# Fitting a minibinder to an ABM domain protein

The binder covers an arginine-rich helix near the target's N-terminus and a patch of loops and strands toward its C-terminus. The target is an ABM domain-containing protein from Micromonosporaceae, and the binder has 73 residues in four helices. Every structure and binding effect described here is a computer prediction, not a measurement.

Target sequence: MWRDDARRGARVLRRYVPSRPERPRDTVPTPGSLPPHRTPTIPRYEAPTGRPPYRCGILADMVWEVGLIDVTPGGEDDFVDAYRKARSLLAETPGCRSVRMTRGVESPSRFVLLVEWDSVEAHEQNFRATDRFTAWRGHIGPYFAAPPRIEHFTDLD

Starting binder: GKSPAEEFLDLLKENLTEEELFAVYNNADEEIIRKALRKIFRIILEKEGEPDSDEDFEEFLKEFKKYMDRNTF

Co-folded model of the target and the binder:
Amino acid sequence: MWRDDARRGARVLRRYVPSRPERPRDTVPTPGSLPPHRTPTIPRYEAPTGRPPYRCGILADMVWEVGLIDVTPGGEDDFVDAYRKARSLLAETPGCRSVRMTRGVESPSRFVLLVEWDSVEAHEQNFRATDRFTAWRGHIGPYFAAPPRIEHFTDLD
Amino acid sequence: GKSPAEEFLDLLKENLTEEELFAVYNNADEEIIRKALRKIFRIILEKEGEPDSDEDFEEFLKEFKKYMDRNTF
């Protein structure tokens, strides 16, 4: 008897595109350390000054959007012009903190878009789900040699 | 050897029109995308010697849309 362990359509797609982890799974929490150290640790220790909070990501949950764009060879200058005309659509989006487009030195038809967002949700709700995105793709999309690839990253500095 | 992703791009370029490629690359015009990917899916299954069905294609299309939604900026 056949098993439907992987439906054929999904299996076919996964052969050709990288599989995508959603957000990090909240793997089962810490069951083994359940009594989470009830020892009230004692050393009363205070930050010695009014210095800023620690950098361990407490300050902001911003993310970097990193987009890899392969442009049709020969269309790079037109792509750059199109980006310049469309940049404000992205840069003026609520929740967008900065926008930078970079061009490959070794591979001049390859570009990396770097966008600071308040959160992944801001990118999705305020840009991708709106007419801003449609207009943006209308400007730059004609120059793509492949579907763009993007991921979001947290800042470690 | 070519990566699987490069093989997929070659398949698209070899079998789709410019209008279909634009739609797929830009996630624009769902009807054009569906028609284009229906052709691609059929070709893939023929090469693998596997049966083709609309149900399997709809799953392929659904997964492709999820991939495109995650890779759009």
């Amino acid at each position: 008897m056949w098993r439907d362990d992987a439906r054929r359509g999904a299996r076919v797609l996964r052969r050709y595109v990288p599989s995508r982890p959603e957000r990090p799974r909240d793997t089962v929490p810490t069951p083994g350390s359940l009594p989470p150290h009830r020892t009230p640790t004692i050393p009363r220790y205070e930050a010695p000054t009014g210095r800023p909070p620690y950098r361990c990501g407490i300050l902001a949950d911003m993310v970097w959007e990193v987009g890899l764009i392969d442009v049709t060879p020969g269309g790079e200058d037109d792509f750059v012009d199109a980006y310049r005309k469309a940049r404000s659509l992205l840069a003026e989006t609520p929740g967008c903190r900065s926008v930078r487009m970079t061009r490959g030195v070794e591979s001049p038809s390859r570009f990396v878009l770097l966008v600071e967002w308040d959160s992944v949700e801001a990118h999705e709700q305020n840009f991708r789900a709106t007419d801003r995105f449609t207009a943006w793709r209308g400007h730059i999309g004609p120059y793509f040699a492949a579907p763009p690839r993007i991921e979001h990253f947290t800042d470690l500095d | 050897g070519k990566s699987p992703a490069e093989e997929f791009l070659d398949l698209l370029k070899e079998n789709l029109t410019e209008e279909e490629l634009f739609a797929v690359y830009n996630n624009a015009d769902e009807e054009i995308i569906r028609k284009a990917l229906r052709k691609i899916f059929r070709i893939i299954l023929e090469k693998e010697g596997e049966p083709d069905s609309d149900e399997d294609f709809e799953e392929f299309l659904k997964e492709f849309k999820k991939y495109m939604d995650r890779n759009t900026f």

Each step mutates the baseline, the best design so far. Residues belong to the binder unless labelled as the target's.

## The tail and the target's C-terminal loop

Step 1. F64 rests on target L13, and the terminal F73 on target E65, I69, L113, P148 and I150. What is the predicted effect of F64Y with F73I on binding?

Result: Neutral, so the baseline stays. Y64 still meets target L13, while I73 trades target E65 for G67 and F144. This largely nonpolar pocket seems not to require a ring.

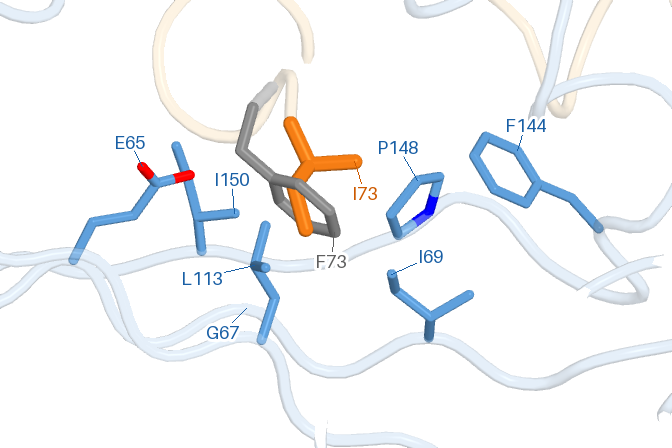
F73I by target I69, L113 and I150, with the old side chain gray, the new one orange and target residues blue. Throughout, dashed lines are the polar contacts of just the one model drawn; a bond that most other predictions lack is treated as absent in the text.

Step 2. L9 lies against target A146, and F73 occupies its pocket. What does L9N with F73I do to predicted affinity?

Result: Raises it greatly, and both mutations enter the baseline. N9 keeps its contact and adds a hydrogen bond to the backbone of target A145. Since I73 packs as in step 1, that bond is the likelier cause, though L9N is not tested alone.

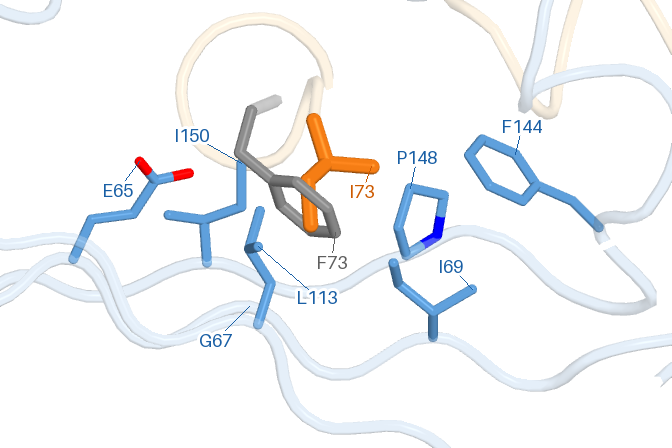
F73I among target G67, I69, F144 and P148.

Step 3. Y25 spans target F144 to P147 and hydrogen-bonds to that loop's backbone at A145; I44 touches target V12 and Y16. How does Y25D with I44L stack up against the baseline?

Result: Far behind on predicted binding, with no reliable placement on the target. A short, charged aspartate probably replaces the broad ring poorly.

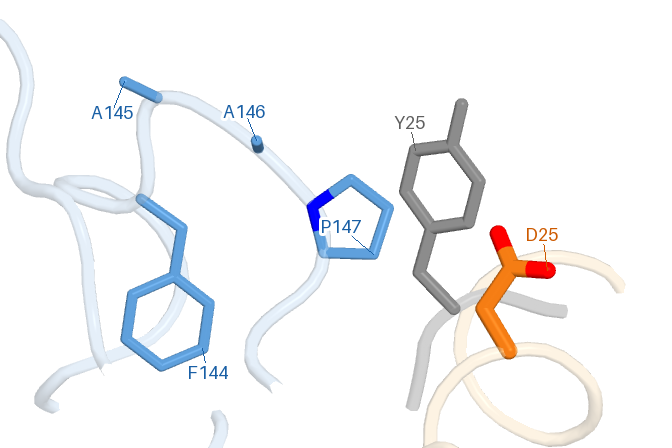
Y25D beside target F144, A145, A146 and P147.

Step 4. A28 grazes target R137, while E59 lies on target R7 and G9 and forms a salt bridge with that arginine. Is A28P with E59Q an upgrade or a downgrade?

Result: A large predicted downgrade, leaving the binding pose uncertain. Proline may distort the binder's loop, and glutamine removes a charge facing a positive helix. Either could be responsible.

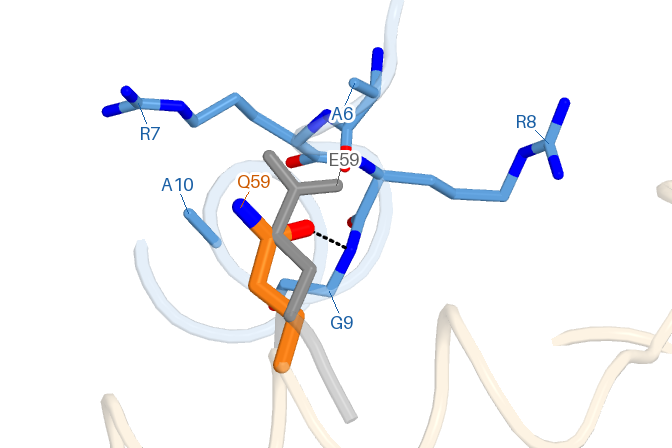
E59Q near target R7, R8 and G9.

Step 5. R70 only brushes target R128 and I150; T72 touches target F133 and makes a backbone hydrogen bond to target R128. Is R70D with T72Q a gain or a loss?

Result: Seemingly a gain in predicted binding, and both are carried forward. D70 lies against target R20 with a backbone hydrogen bond, and Q72 retains target F133. An acid plausibly suits these arginine-rich surroundings better, although the two mutations share the credit.

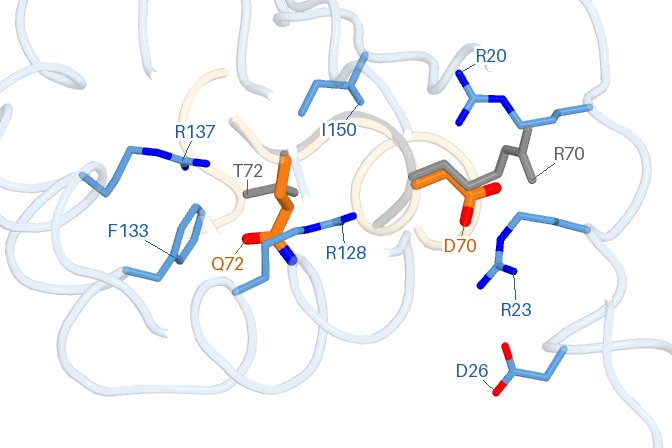
R70D and T72Q with target R20, R128 and F133.

Step 6. F8 leans on target Y16, and Y25 covers the target's F144 to P147 loop. Does F8R with Y25K help or hurt?

Result: It is predicted to hurt badly, and no convincing complex emerges. Two aromatic contacts give way to positive charges, probably unwelcome on a target rich in arginine.

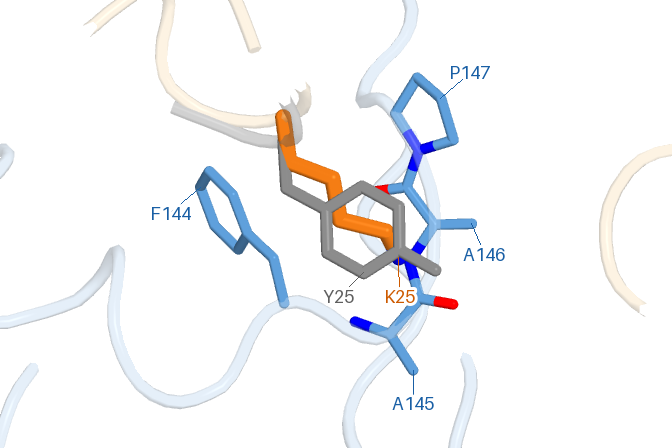
Y25K, overlaid on the earlier design's pose, by target F144 to P147.

## Contacts along the target's helices and loops

Step 7. E50 forms salt bridges with target R8 and R15, and Q72 rests on target F133. What effect do E50V and Q72N have on modelled binding?

Result: Negative. N72 gains hydrogen bonds to target R128 and R137, but V50 merely touches target R8. The lost salt bridges may outweigh the new bonds.

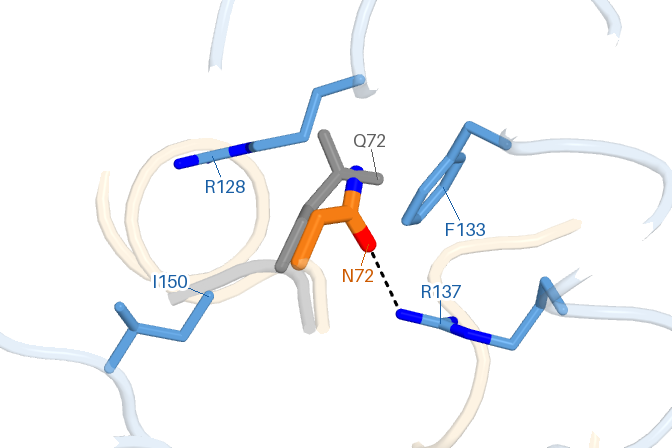
Q72N near target R128, F133 and R137.

Step 8. Y25 hydrogen-bonds to the backbone of target A145, and its neighbour N26 to that of target G141. What do Y25M and N26K do to expected affinity?

Result: They lower it sharply, and the model finds no dependable pose. Methionine lacks the hydroxyl and lysine the compact amide, so both holds on the target's backbone are probably lost.

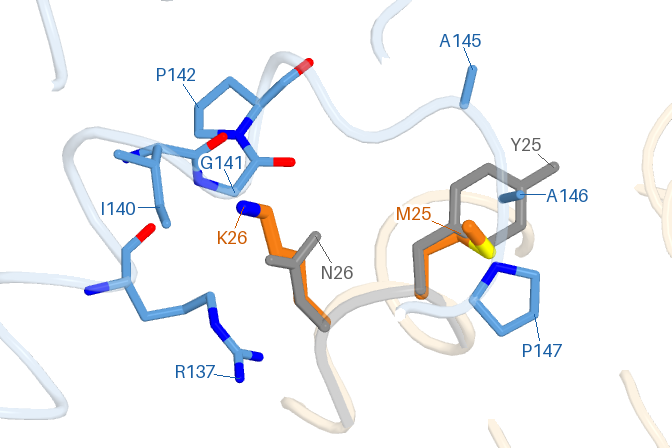
Y25M and N26K, laid onto the earlier pose, with target R137, G141 and A145.

Step 9. A5 shares a backbone hydrogen bond with target Y16, and F41 sits over target G9 and V12. How does A5V with F41W compare with the baseline?

Result: Far behind in the prediction, with no trustworthy pose. Valine's branching near the backbone may unsettle the binder's first helix, or tryptophan may crowd the target's.

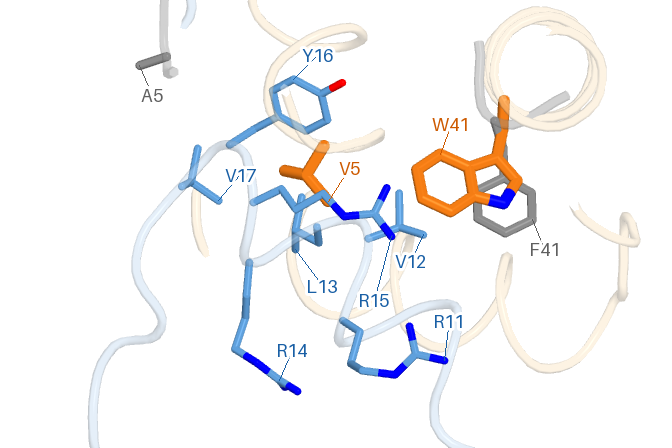
F41W and A5V, placed on the earlier pose, near target V12 and Y16.

Step 10. N9 hydrogen-bonds to target A145, and D56 forms a salt bridge with target R8. Are N9V and D56S an upgrade or a downgrade?

Result: A steep predicted downgrade. V9 only packs against target A146, and S56 hardly reaches target R8. Losing two polar anchors is the likely explanation.

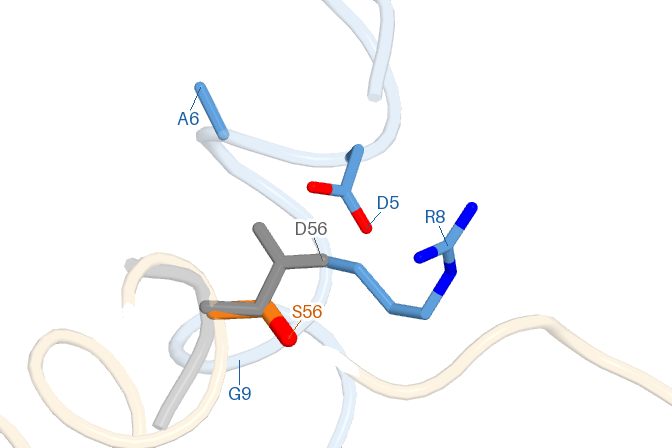
D56S beside target D5, R8 and G9.

Step 11. N9 holds the backbone of target A145, while E48 pairs with target R15. Is N9M with E48Q a gain or a loss?

Result: Apparently a large loss of predicted binding. M9 touches target A146 and P147 without the hydrogen bond, and Q48 gives up the salt bridge. Extra nonpolar contact seems a poor substitute.

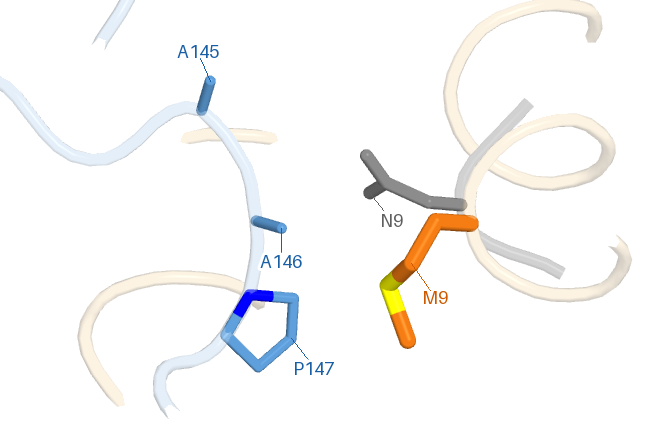
N9M against target A145, A146 and P147.

Step 12. Y25 lies across target F144 to P147, and F41 on target G9 and V12. Does Y25L with F41W help or hurt?

Result: It hurts modelled binding. Both replacements keep that packing, but neither L25 nor N9 now hydrogen-bonds to target A145, which may explain the decline. W41 finds a pose here, so it probably does not explain step 9 alone.

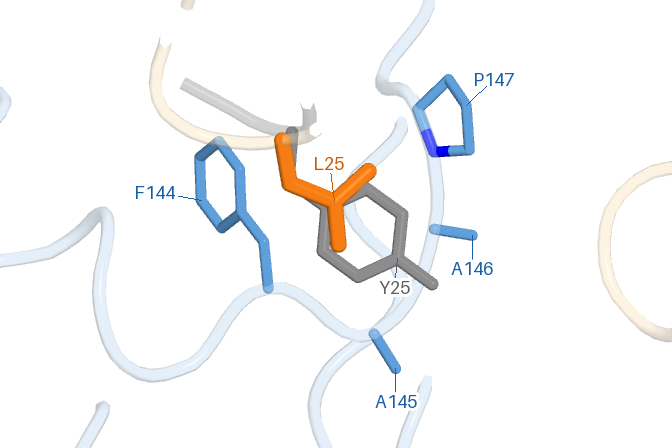
Y25L over target F144, A145, A146 and P147.

Step 13. E50 pairs with target R8 and R15; E63 pairs with target R7 and touches target A10. What is the computed effect of E50D with E63K?

Result: Negative. The shorter D50 switches to target R11, and K63 lies on target L13 with no salt bridge. Both reach and charge appear to matter along this helix.

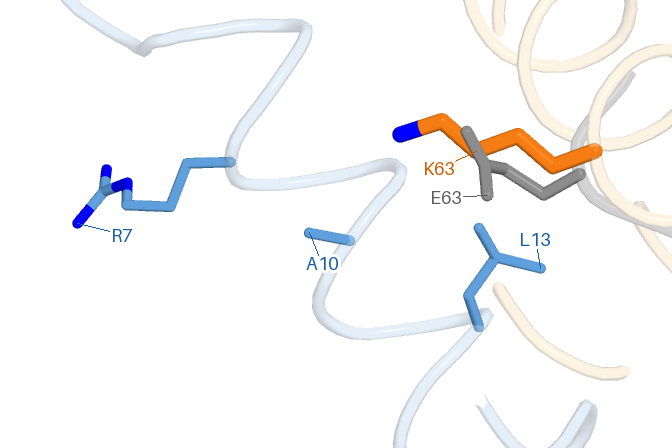
E63K near target R7, A10 and L13.

## Nonpolar patches and their charged borders

Step 14. F22 touches target P142, F60 covers target G9, V12 and L13, and F64 also meets target L13. What do F22L, F60I and F64R do to predicted affinity?

Result: They lower it greatly, and the binder has no clear placement. Removing three rings while adding a charge may disrupt both the interface and the binder's core.

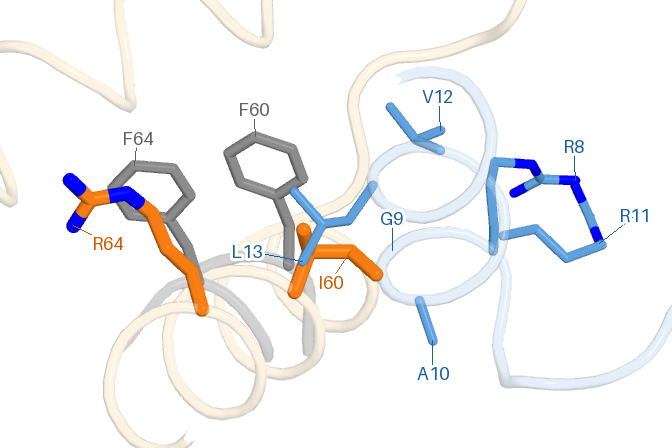
F60I and F64R, superposed on the earlier pose, by target G9, V12 and L13.

Step 15. F8 rests on target Y16, and I73 on target G67, I69, P148 and I150. How does F8V with I73V rank against the baseline?

Result: Behind it on predicted binding. V8 touches target Y16 and V17, but the neighbouring backbone bond from A5 disappears. V73 gains target F144 while losing G67 and I150. Valine may be too small at either site.

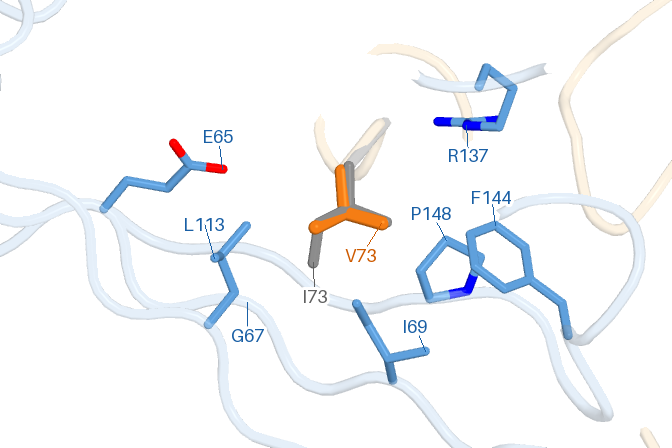
I73V among target G67, I69, F144 and P148.

Step 16. K13 skims target A145, E59 lies on target R7 and G9, and N71 hydrogen-bonds to target R20 and I150. Is K13F with E59W and N71W an upgrade or a downgrade?

Result: A major downgrade in the model, without a credible pose. The bulky rings probably fit poorly where polar side chains sit in the baseline.

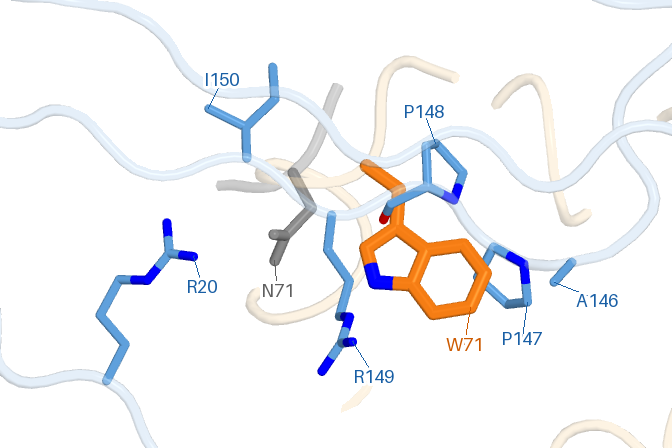
N71W, set onto the earlier pose, near target R20, R149 and I150.

Step 17. A5 bonds through its backbone to target Y16, E59 touches target R7 and G9, and D70 meets target R20. Are A5L, E59D and D70E a gain or a loss?

Result: Seemingly a predicted gain, and all three join the baseline. L5 keeps its backbone bond and reaches target P147, D59 stays on target G9, and E70 stays on target R20. E6 also gains a salt bridge with target R110. Added packing with both acids preserved may explain it, but no mutation is isolated.

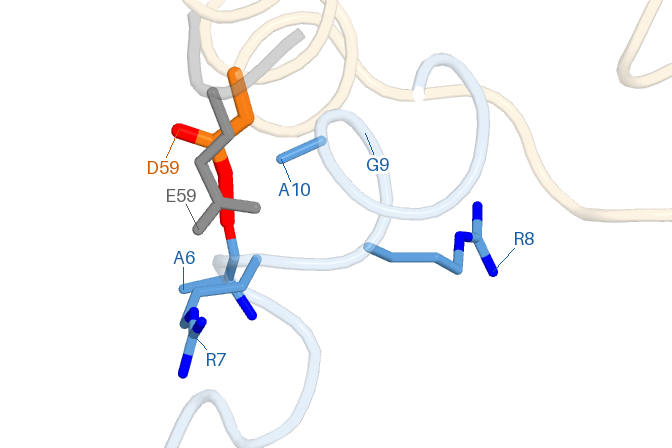
E59D beside target R7, R8 and G9.

Step 18. E50 and P51 both hold target R8, while I73 nestles among target G67, I69, P148 and I150. Do E50H, P51K and I73T help or hurt?

Result: They hurt predicted binding severely. H50 trades the salt bridge for a hydrogen bond, and K51 makes no lasting contact. T73 hydrogen-bonds to target E65 but loses target G67 and P148. Both sites appear to loosen.

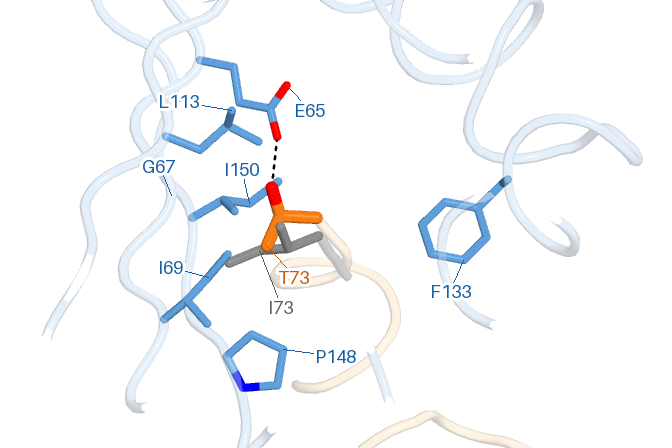
I73T by target E65, I69 and I150.

Step 19. I44 touches target V12 and Y16, D56 pairs with target R8, and F64 now only grazes target L13. What effect do I44L, D56N and F64Y have on expected binding?

Result: Negative. L44 keeps its contacts and Y64 packs against target L13, but N56 only skims the target. The missing charge is the leading suspect, consistent with step 10.

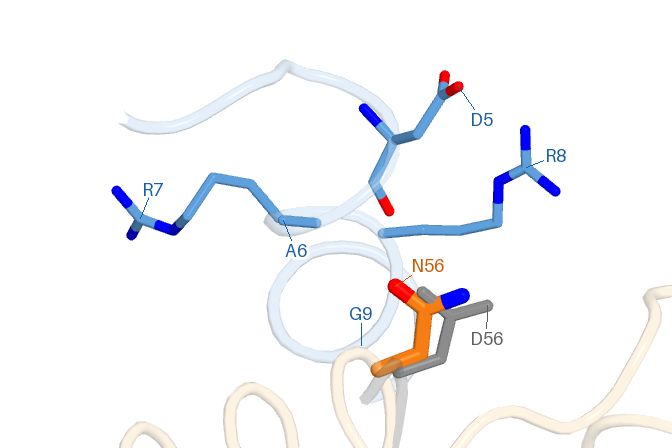
D56N near target D5, R7 and R8.

## What this target wants

The best design comes from step 17 and is predicted to bind far better than the start, with a confidently modelled interface. Relative to the start, it carries A5L, L9N, E59D, R70E, T72Q and F73I.

Final binder: GKSPLEEFNDLLKENLTEEELFAVYNNADEEIIRKALRKIFRIILEKEGEPDSDEDFEDFLKEFKKYMDENQI

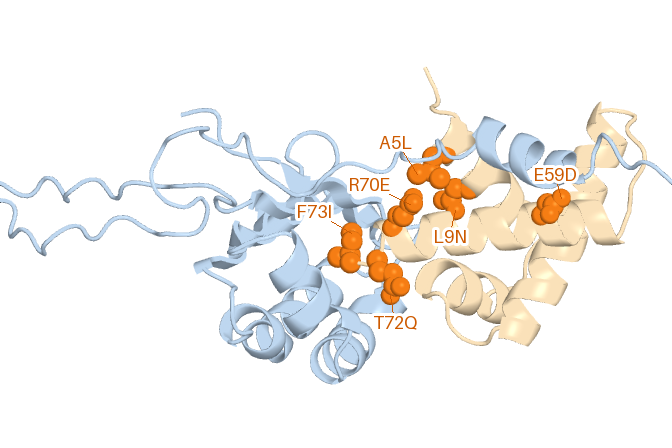
The final complex, with the target pale blue, the binder pale orange and side chains that differ from the start as orange spheres.

The predictions favor side chains that hydrogen-bond to the target's exposed backbone: N9 and Y25 to target A145, and N26 to target G141. They favor nonpolar cover for the target's V12, L13 and Y16, supplied by F8, F41, I44 and F60, with L5 reaching target P147. The tail pocket accepts phenylalanine or isoleucine at 73, while designs with valine or threonine there fare worse.

Around these patches, the predictions favor acids facing the target's arginines: E48, E50, D56 and E63 for salt bridges, plus aspartate or glutamate at 59 and 70. They disfavor neutralizing those acids, adding positive charges, shrinking the aromatic anchors or putting bulky rings at polar sites. Because every step combines mutations, these preferences remain inferences, strongest where a pattern repeats, as at N9, Y25, E50 and D56.